User: The target is a PspA/IM30 family protein from Desulfatitalea.

Target sequence: MGIMTRIIRLWKADVHGVMDQLEDKSLLLKQCLREMESSLKQKQSHLEHVRRTSEQLRNDLAARGKEQDRLETDLALAVRKEKDDIAKLLIRKQFALKTDADRLDRQLVQLEEEHNRLSHLLQQQQSQYDQLKIKTAAYHRQAEQQAANPMDDLTYESTSAQAPTEEEVELELLRYKETAAQGGAA

Starting nanobody, numbered sequentially along the chain: EVQLVESGGGLVQAGGFLRLSCELRGSTFSLFAMAWFRQAPGKEREFVAGMDSNGDSKEFVKGRFTISRDNAKSTVYLQMSSLKPEDTAIYFCARLPYRSLRDSESGVDYWGRGTQVTVSS

Backbone model:
Amino acid sequence: MGIMTRIIRLWKADVHGVMDQLEDKSLLLKQCLREMESSLKQKQSHLEHVRRTSEQLRNDLAARGKEQDRLETDLALAVRKEKDDIAKLLIRKQFALKTDADRLDRQLVQLEEEHNRLSHLLQQQQSQYDQLKIKTAAYHRQAEQQAANPMDDLTYESTSAQAPTEEEVELELLRYKETAAQGGAA
Amino acid sequence: EVQLVESGGGLVQAGGFLRLSCELRGSTFSLFAMAWFRQAPGKEREFVAGMDSNGDSKEFVKGRFTISRDNAKSTVYLQMSSLKPEDTAIYFCARLPYRSLRDSESGVDYWGRGTQVTVSS
């Protein structure tokens, strides 16, 4: 269950805003932001692990390429010198090396695809976090203003969801974007 | 002993064409993906086109640049058409570590020395 779905449920469940519920909603949003930040940090760590593993596989694959170059040079010499037994041994080594290189190459392609997927996901989630952080700061400022000026709060109470708030609309849009991105991977 | 030998660069008028060639020496050409990168003055090196060992290609300058390879000559080509002054750069041939095409410079195993392409207006 995504963090954005939990945030949307918080907004929908608290449609009867009073001053105590406003402060409770602000605290719950701050907790959701901390959870999003922790999730982003975990994804950043995973992306770095994939990057390091990919670098190691690239180096291993490059080493296999250099060994293939050496075997080809040695094979050409063995053939020129008519050393057929040596040439056959080198050909067997080339087949084994190609099998190993093919395996490493497939693994590297898979990791590179995973890196691209994680990079896009992280970029999207970082943008969602930044947007929610701005809206939460604005919401907290509104709560502080209401606490400092209670007369205005009594004048402006919202008791029903006759129209959604701008925050509700924006959160629903973010939820739709998250679902569309995940559905595209299915 | 692995060498990449580029040729075909030069000065050309806008709207013209050039064909770059890169011969891979000291290696088994048919096993490796090959690519072209370019670097304009003051800019970072960027991928232009590449071809895996099976002949499947990727080209970032679609419609104007075409990559091909000839395994018998151990040579990869970049056919550039409808050239623009913004195509002015040093073009580098690259051998990748194995069969699969990669479009980042961190995936390159060997670089050529580069050949200058200058497009005048």
């Amino acid at each position: 269950m995504g963090i954005m779905t939990r945030i949307i449920r918080l907004w929908k469940a608290d449609v009867h805003g009073v001053m105590d519920q406003l402060e409770d909603k602000s605290l719950l949003l701050k907790q959701c932001l901390r959870e999003m930040e922790s999730s982003l940090k975990q994804k950043q760590s995973h992306l770095e692990h994939v990057r390091r593993t990919s670098e190691q596989l690239r180096n291993d694959l490059a080493a296999r390429g250099k060994e293939q170059d050496r075997l080809e040079t040695d094979l050409a010499l063995a053939v020129r010198k008519e050393k057929d037994d040596i040439a056959k041994l080198l050909i067997r080594k080339q087949f084994a090396l190609k099998t190993d290189a093919d395996r490493l190459d497939r693994q590297l392609v898979q990791l590179e695809e995973e890196h691209n997927r994680l990079s896009h996901l992280l970029q999207q989630q970082q943008s969602q976090y930044d947007q929610l952080k701005i809206k939460t700061a604005a919401y907290h400022r509104q709560a502080e203003q209401q606490a400092a000026n209670p007369m205005d709060d009594l004048t402006y109470e919202s008791t029903s969801a006759q129209a959604p708030t701008e925050e509700e609309v924006e959160l629903e849009l973010l939820r739709y974007k998250e679902t569309a991105a995940q559905g595209g991977a299915a | 002993e692995v060498q990449l030998v580029e040729s075909g660069g030069g000065l050309v008028q806008a709207g013209g064409f050039l064909r770059l060639s890169c011969e891979l020496r000291g290696s088994t050409f048919s096993l490796f993906a090959m690519a072209w990168f370019r670097q304009a003055p003051g800019k970072e090196r960027e991928f232009v086109a590449g071809m895996d060992s099976n002949g499947d290609s990727k080209e970032f300058v679609k419609g104007r640049f075409t990559i091909s390879r000839d395994n018998a000559k151990s040579t990869v080509y970049l056919q550039m058409s409808s050239l623009k002054p913004e195509d002015t750069a040093i073009y580098f041939c690259a051998r990748l570590p194995y069969r699969s095409l990669r479009d980042s410079e961190s995936g390159v195993d060997y670089w050529g020395r580069g050949t200058q392409v200058t497009v005048s207006s």

Reply: All the structures and binding effects that follow come from computation rather than measurement.

User: If we introduce Arg102 to Leu and Asp109 to Glu in the binder's CDR3, should we expect an improvement?

Reply: No, expect a steep decline, so the starting design remains the parent sequence. Binder Arg102 forms salt bridges with target Asp105 and Glu112, whereas leucine only rests against target Leu108, Val109 and Glu112. The longer Glu109 reaches target Ala62, but binder Tyr98 loses its hydrogen bond to target Asp102. These polar losses may matter, though neither substitution can be singled out.

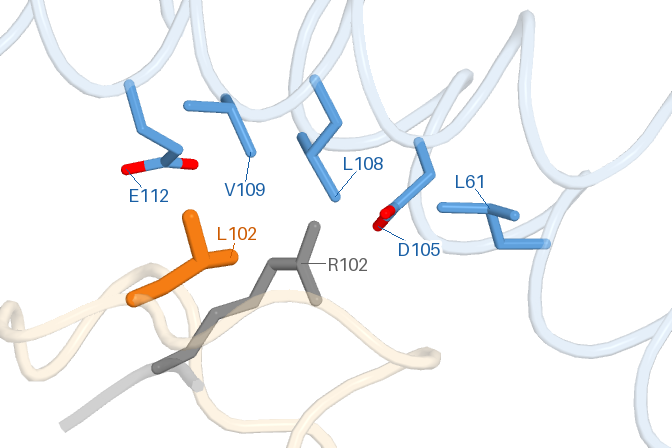
Arg102 to Leu near target Asp105, Leu108 and Glu112, with the old side chain gray, the new one orange and target residues blue. Only one of the repeated predictions is pictured each time, with dashes for its possible hydrogen bonds; a bond that most other predictions lack is treated as absent in the text.

User: Do Arg95 to Tyr and Tyr98 to Trp, both in CDR3, make the binder less effective?

Reply: Yes, it is predicted to be far less effective, and the parent sequence stays. In the parent, Arg95 pairs with target Asp69, while Tyr98 lies against target Leu61, Ala101, Asp102 and Asp105. The mutant has no reliable placement on the target. Losing the positive charge and enlarging the ring are both plausible causes.

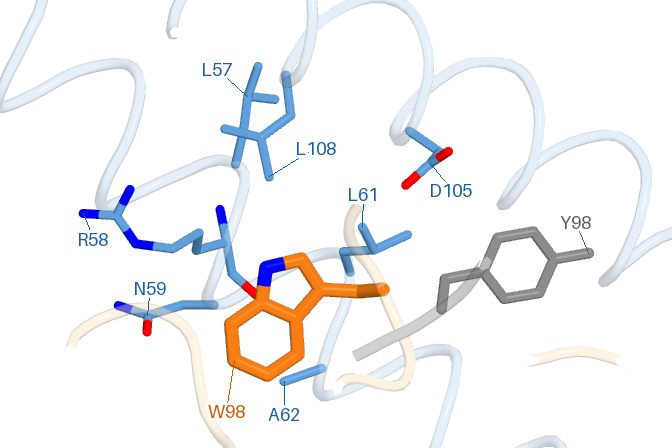
Tyr98 to Trp, overlaid on the parent's pose, near target Arg58, Leu61 and Asp105.

User: Would Arg99 to Tyr with Arg102 to His raise, lower or preserve binding?

Reply: The pair lowers predicted binding and is dropped. Binder Tyr99 leans on target Asp105 in place of arginine's salt bridge to target Asp102. Binder His102 keeps the contact with target Leu108 but trades two salt bridges for a hydrogen bond to target Glu112. Binder Tyr98 also shifts from target Leu61 and Asp102 toward Arg64. Removing two positive charges at once may suit this acidic patch poorly.

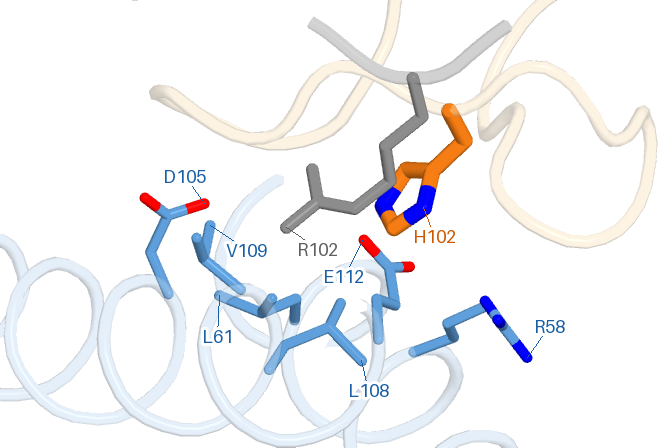
Arg102 to His near target Asp105, Leu108 and Glu112.

User: Judge the mutant with Tyr98 to Leu and Ser106 to Asp: does binding drop?

Reply: Yes, it drops sharply in the prediction, so we keep the parent. Leucine lacks the hydroxyl with which binder Tyr98 bonds to target Asp102, and aspartate adds a charge where binder Ser106 only grazes target Arg58. The mutant's position is too uncertain to show which change is responsible.

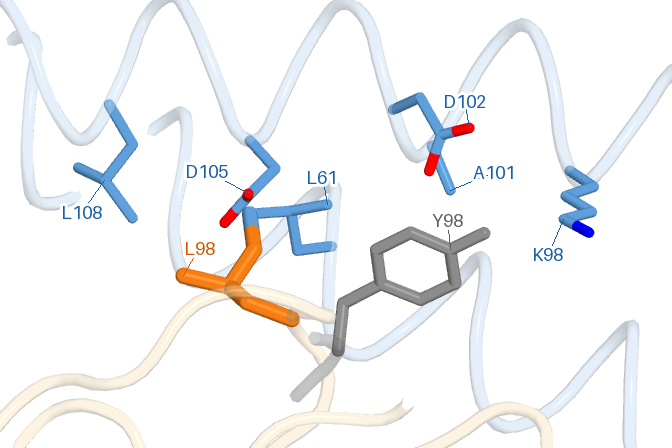
Tyr98 to Leu near target Leu61, Ala101, Asp102 and Asp105.

User: How would you characterise Thr28 to Ser together with Phe32 to Tyr, in CDR1?

Reply: Strongly unfavourable: modelled binding suffers, and neither is kept. Binder Thr28 brushes target Gln68, Asp69 and Glu72, and Phe32 lies over target Gly65. The mutant merely loses a methyl group and gains a hydroxyl, yet it finds no convincing pose. The parent's contacts do not explain so large an effect.

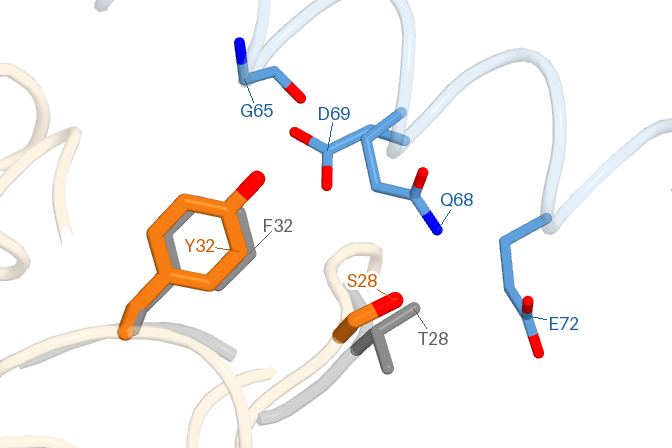
Thr28 to Ser and Phe32 to Tyr, superimposed on the parent's pose, near target Gly65, Gln68, Asp69 and Glu72.

User: Might the mutant with Phe32 to Trp and Ser100 to Thr bind more poorly?

Reply: Yes, much poorer binding is expected, and the parent stands. Binder Phe32 covers target Gly65, where the absent side chain lets a ring approach the helix, and Ser100 in CDR3 hydrogen-bonds to target Asp105. Both substitutions add bulk and could cause crowding, but there is no dependable mutant structure to confirm that.

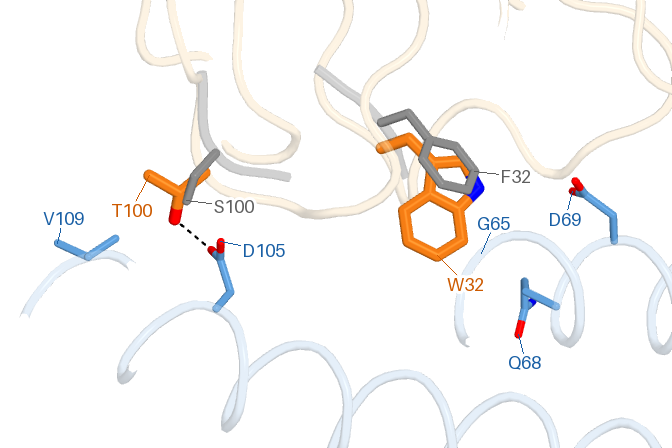
Ser100 to Thr and Phe32 to Trp near target Gly65, Gln68 and Asp105.

User: With Thr28 to Lys in CDR1 and Gly107 to Trp in CDR3, should we expect the binder to improve?

Reply: Yes, improvement is expected, and this mutant becomes the parent sequence. Both original residues make only glancing contact. Now binder Lys28 reaches acidic target Glu72, and Trp107 lays its broad ring against target Arg58 and Leu108. Binder Pro97 loses contact with target Leu61, and binder Arg102 keeps its salt bridge to target Glu112 but packs less against it. The added surface probably outweighs those losses, though the credit cannot be divided.

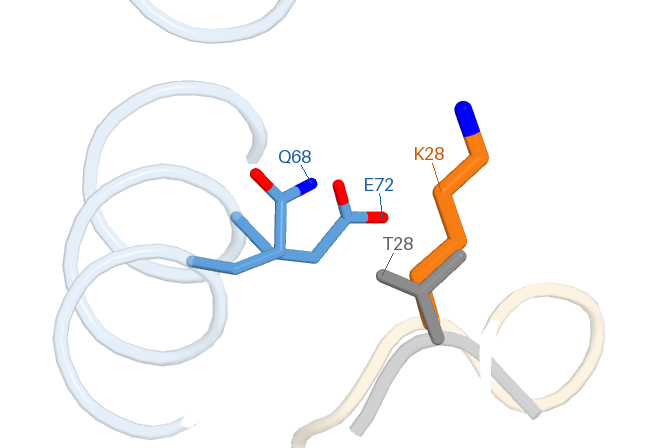
Thr28 to Lys near target Gln68 and Glu72.

User: Do Lys28 to Leu and Arg102 to Tyr leave this new parent less effective?

Reply: No, it is predicted to be about equally effective, so the parent is unchanged. Binder Leu28 hardly meets target Glu72. Binder Tyr102 stays against target Leu108 without arginine's salt bridges, while Trp107 gains contact with target Glu112. Those bridges appear dispensable here, perhaps because the tryptophan supports this end of the interface.

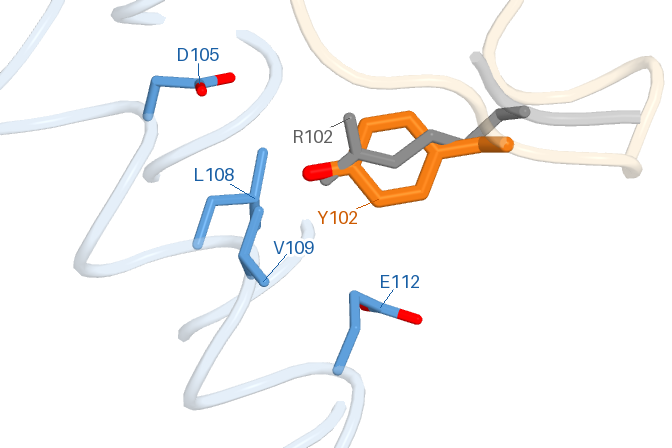
Arg102 to Tyr near target Asp105, Leu108 and Glu112.

User: Is binding raised, lowered or preserved by Ser106 to Asn with Tyr110 to Glu, in CDR3?

Reply: Computed binding is preserved, and the pair is not adopted. Binder residue 106 bonds to target Arg58 through the backbone, which asparagine can do as well as serine. Binder Tyr110 only skims target Lys66 and Asp69. Glutamate forms a salt bridge with that lysine but sits close to the aspartate, so attraction and repulsion may cancel.

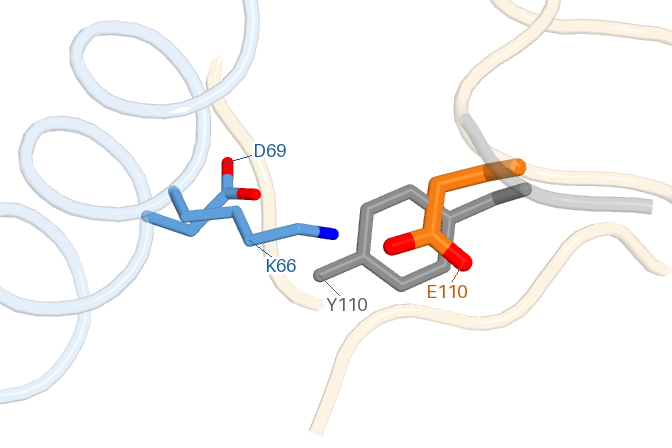
Tyr110 to Glu near target Lys66 and Asp69.

User: Does binding drop with Phe32 to Ser and Pro97 to Ser?

Reply: Yes, predicted binding falls a long way, and both are discarded. In the parent, Phe32 rests on target Gly65, and Pro97 in CDR3 on target Ala62. The mutant cannot be placed with confidence. Two small polar residues probably cover this stretch of helix poorly, and removing proline may also loosen the loop.

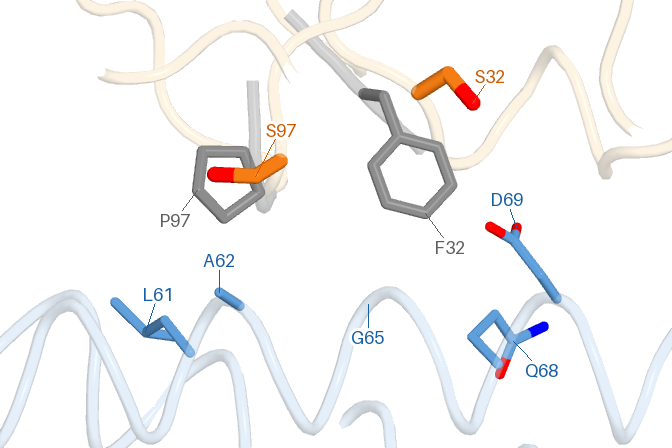
Pro97 to Ser and Phe32 to Ser near target Leu61, Ala62 and Gly65.

User: What is the effect of Tyr98 to Leu combined with Arg99 to Ser?

Reply: Neutral: modelled binding is essentially unaltered, and the parent stays. Both residues lose their polar links to target Asp102, but the loop resettles, with binder Leu98 against target Arg64, Gly65 and Ala101, and Ser99 against target Leu61. Removing arginine also takes a positive charge away from target Lys98. The earlier Leu98 mutant's decline therefore seems to depend on its partner substitution or its parent.

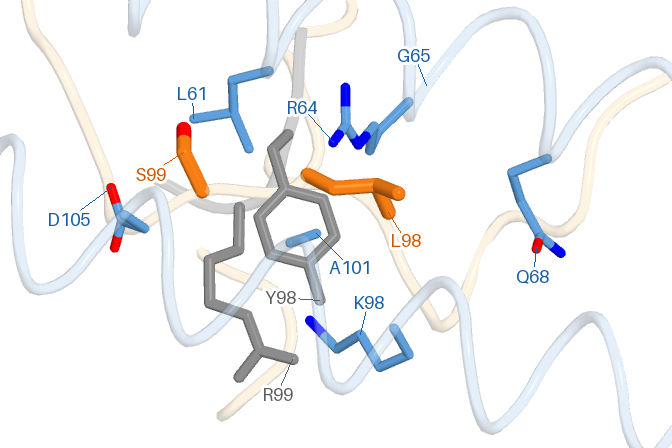
Tyr98 to Leu and Arg99 to Ser near target Leu61, Arg64, Gly65 and Ala101.

User: Might Ser27 to Asn in CDR1, with Arg99 to Glu, give poorer binding?

Reply: Yes, far poorer binding is expected, so neither is carried forward. Binder Asn27 retains serine's hydrogen bond to target Asp69. Binder Glu99 gains a salt bridge with target Lys98 but brings a negative charge up to target Asp102, arginine's former partner. Since the serine mutant tolerates losing that bridge, repulsion is the likelier problem, although Asn27 is not cleared.

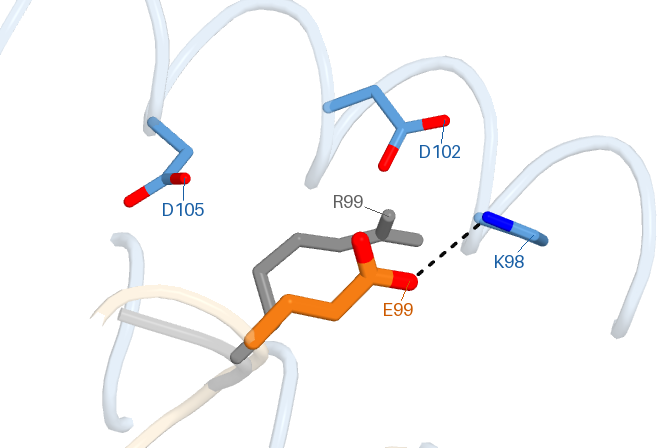
Arg99 to Glu near target Lys98, Asp102 and Asp105.

User: If we introduce Phe32 to Tyr and Arg102 to Leu, should the binder improve?

Reply: No, expect no meaningful change, and we retain the parent. Binder Tyr32 exchanges contact with target Gly65 for a hydrogen bond to target Asp69. Binder Leu102 gives up the salt bridges but nestles against target Leu108 and Glu112, while Trp107 also reaches target Ser54. Each substitution appeared earlier in a mutant predicted to be much weaker, so context evidently matters.

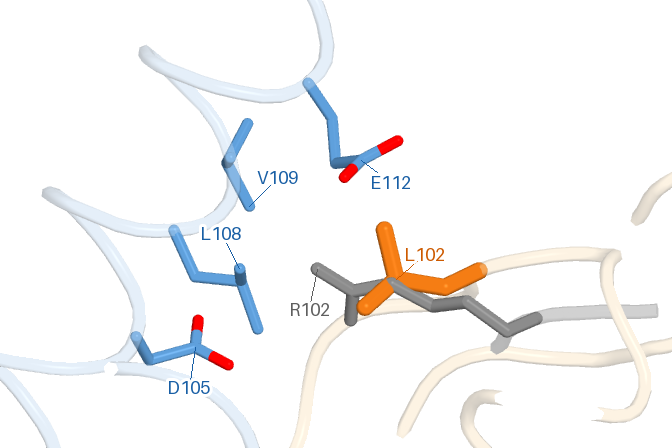
Arg102 to Leu near target Asp105, Leu108 and Glu112.

User: Do Ser27 to Gly and Arg99 to Lys render the binder less effective?

Reply: No, it is predicted to be more effective, and this is the new parent sequence. Binder Lys99 keeps the salt bridge to target Asp102 without arginine's close approach to target Lys98. Gly27 surrenders serine's hydrogen bond, but neighbouring Lys28 gains a backbone hydrogen bond to target Asp69 and a salt bridge with target Glu72. Glycine's flexibility may let CDR1 settle better, and lysine may ease repulsion, but their shares are unresolved.

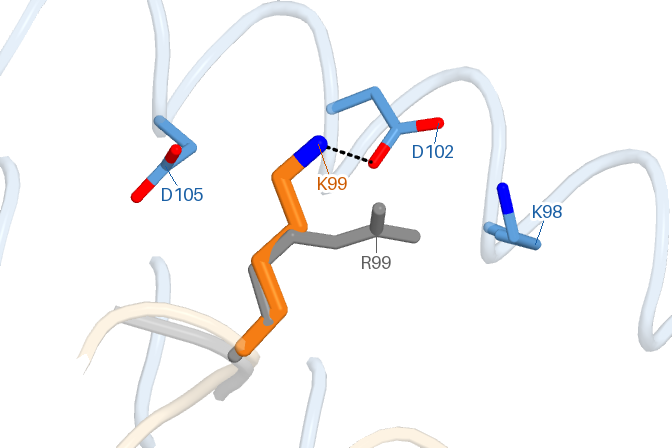
Arg99 to Lys near target Lys98, Asp102 and Asp105.

User: Would Pro97 to Ile with Asp103 to Thr, both in CDR3, raise, lower or preserve binding?

Reply: They preserve predicted binding and are left out. Binder Pro97 now only grazes target Leu61, whereas isoleucine sits against both Leu61 and Ala62. Binder residue 103 makes no lasting contact in either form. The extra nonpolar contact suits the surface but brings no evident gain.

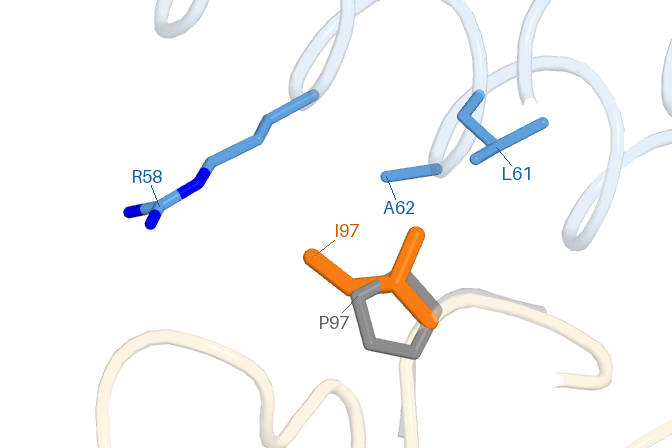
Pro97 to Ile near target Arg58, Leu61 and Ala62.

User: Consider Arg95 to Leu with Lys99 to Leu: does binding drop?

Reply: Yes, computed binding drops steeply, and the parent is kept. Leucines cannot supply the salt bridges to target Asp69 and Asp102, and no trustworthy pose emerges. Because position 99 can do without a charge in the serine mutant, while both mutants lacking Arg95 fare very badly, that arginine is the stronger suspect.

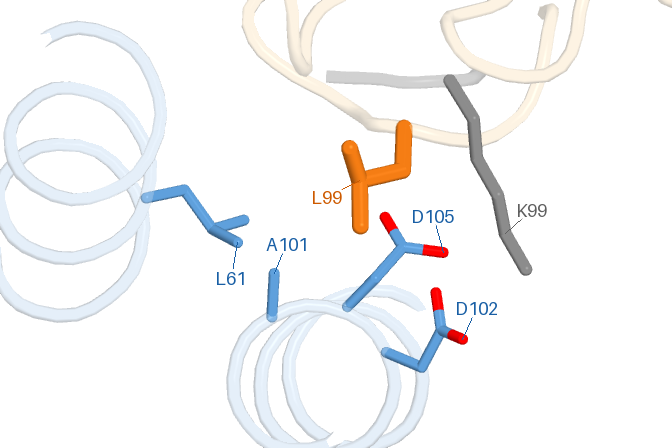
Lys99 to Leu near target Leu61, Ala101, Asp102 and Asp105.

User: How do Gly27 to Ser and Lys28 to Thr affect binding?

Reply: Unfavourably: predicted binding suffers, so Gly27 and Lys28 stay. This mutant restores the starting CDR1. Binder Ser27 regains its hydrogen bond to target Asp69, but Thr28 offers only a hydrogen bond to target Glu72, replacing lysine's salt bridge, backbone bond and packing against Gln68 and Glu72. That supports a joint contribution from glycine and lysine.

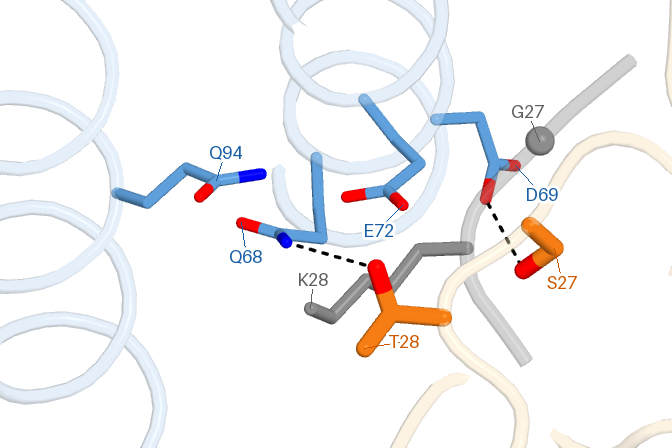
Lys28 to Thr and Gly27 to Ser near target Gln68, Asp69 and Glu72.

User: Might the mutant with Pro97 to Ile and Lys99 to Ser bind more poorly?

Reply: No, predicted binding is similar, and the parent remains. Binder Ile97 again meets target Leu61 and Ala62, while Ser99 loses the bridge to target Asp102 and just brushes target Asp105. Isoleucine's contacts could be compensating, but the result again suggests that this bridge is optional.

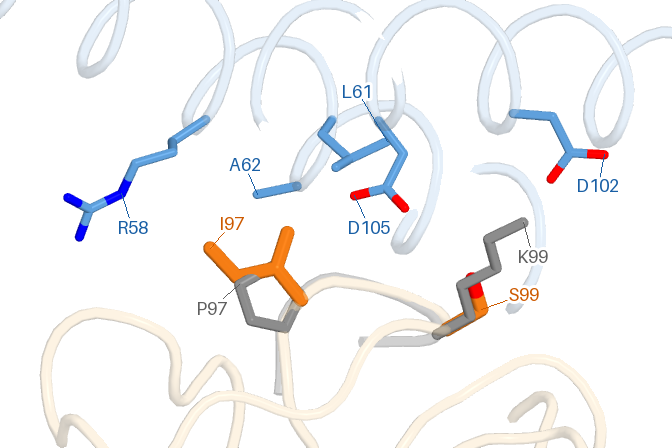
Pro97 to Ile and Lys99 to Ser near target Leu61, Ala62, Asp102 and Asp105.

User: Which design comes out best, and what does this target want?

Reply: The best carries Ser27 to Gly, Thr28 to Lys, Arg99 to Lys and Gly107 to Trp. It is predicted to bind far better than the start, with a confidently modelled interface.

Its sequence is: EVQLVESGGGLVQAGGFLRLSCELRGGKFSLFAMAWFRQAPGKEREFVAGMDSNGDSKEFVKGRFTISRDNAKSTVYLQMSSLKPEDTAIYFCARLPYKSLRDSESWVDYWGRGTQVTVSS

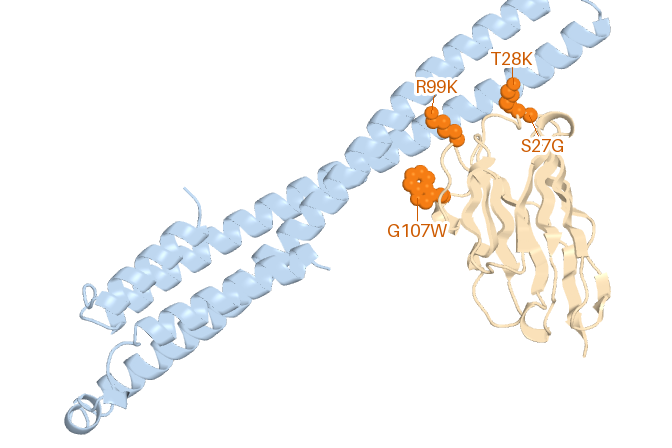
The whole final complex, with the target pale blue, the binder pale orange and side chains that differ from the start as orange spheres.

The predictions favour positive side chains facing the acidic residues of the target's helices: binder Arg95 at target Asp69, and Lys28, preceded by glycine, at target Glu72. Binder Lys99 pairs with target Asp102 and binder Arg102 with target Glu112, but these are more negotiable. In later parents, serine is tolerated at 99, and leucine or tyrosine at 102.

They also favour broad nonpolar contact: binder Trp107 against target Arg58 and Leu108, Tyr98 against target Leu61 and Ala101, and Phe32 over target Gly65. Proline or isoleucine suits binder position 97, and Ser100 supplies a hydrogen bond to target Asp105.

The predictions argue against replacing Arg95, placing a negative charge at binder position 99, putting serine at both 32 and 97, or pairing Trp32 with Thr100. Every substitution comes with a partner, so these preferences remain inferences about combinations.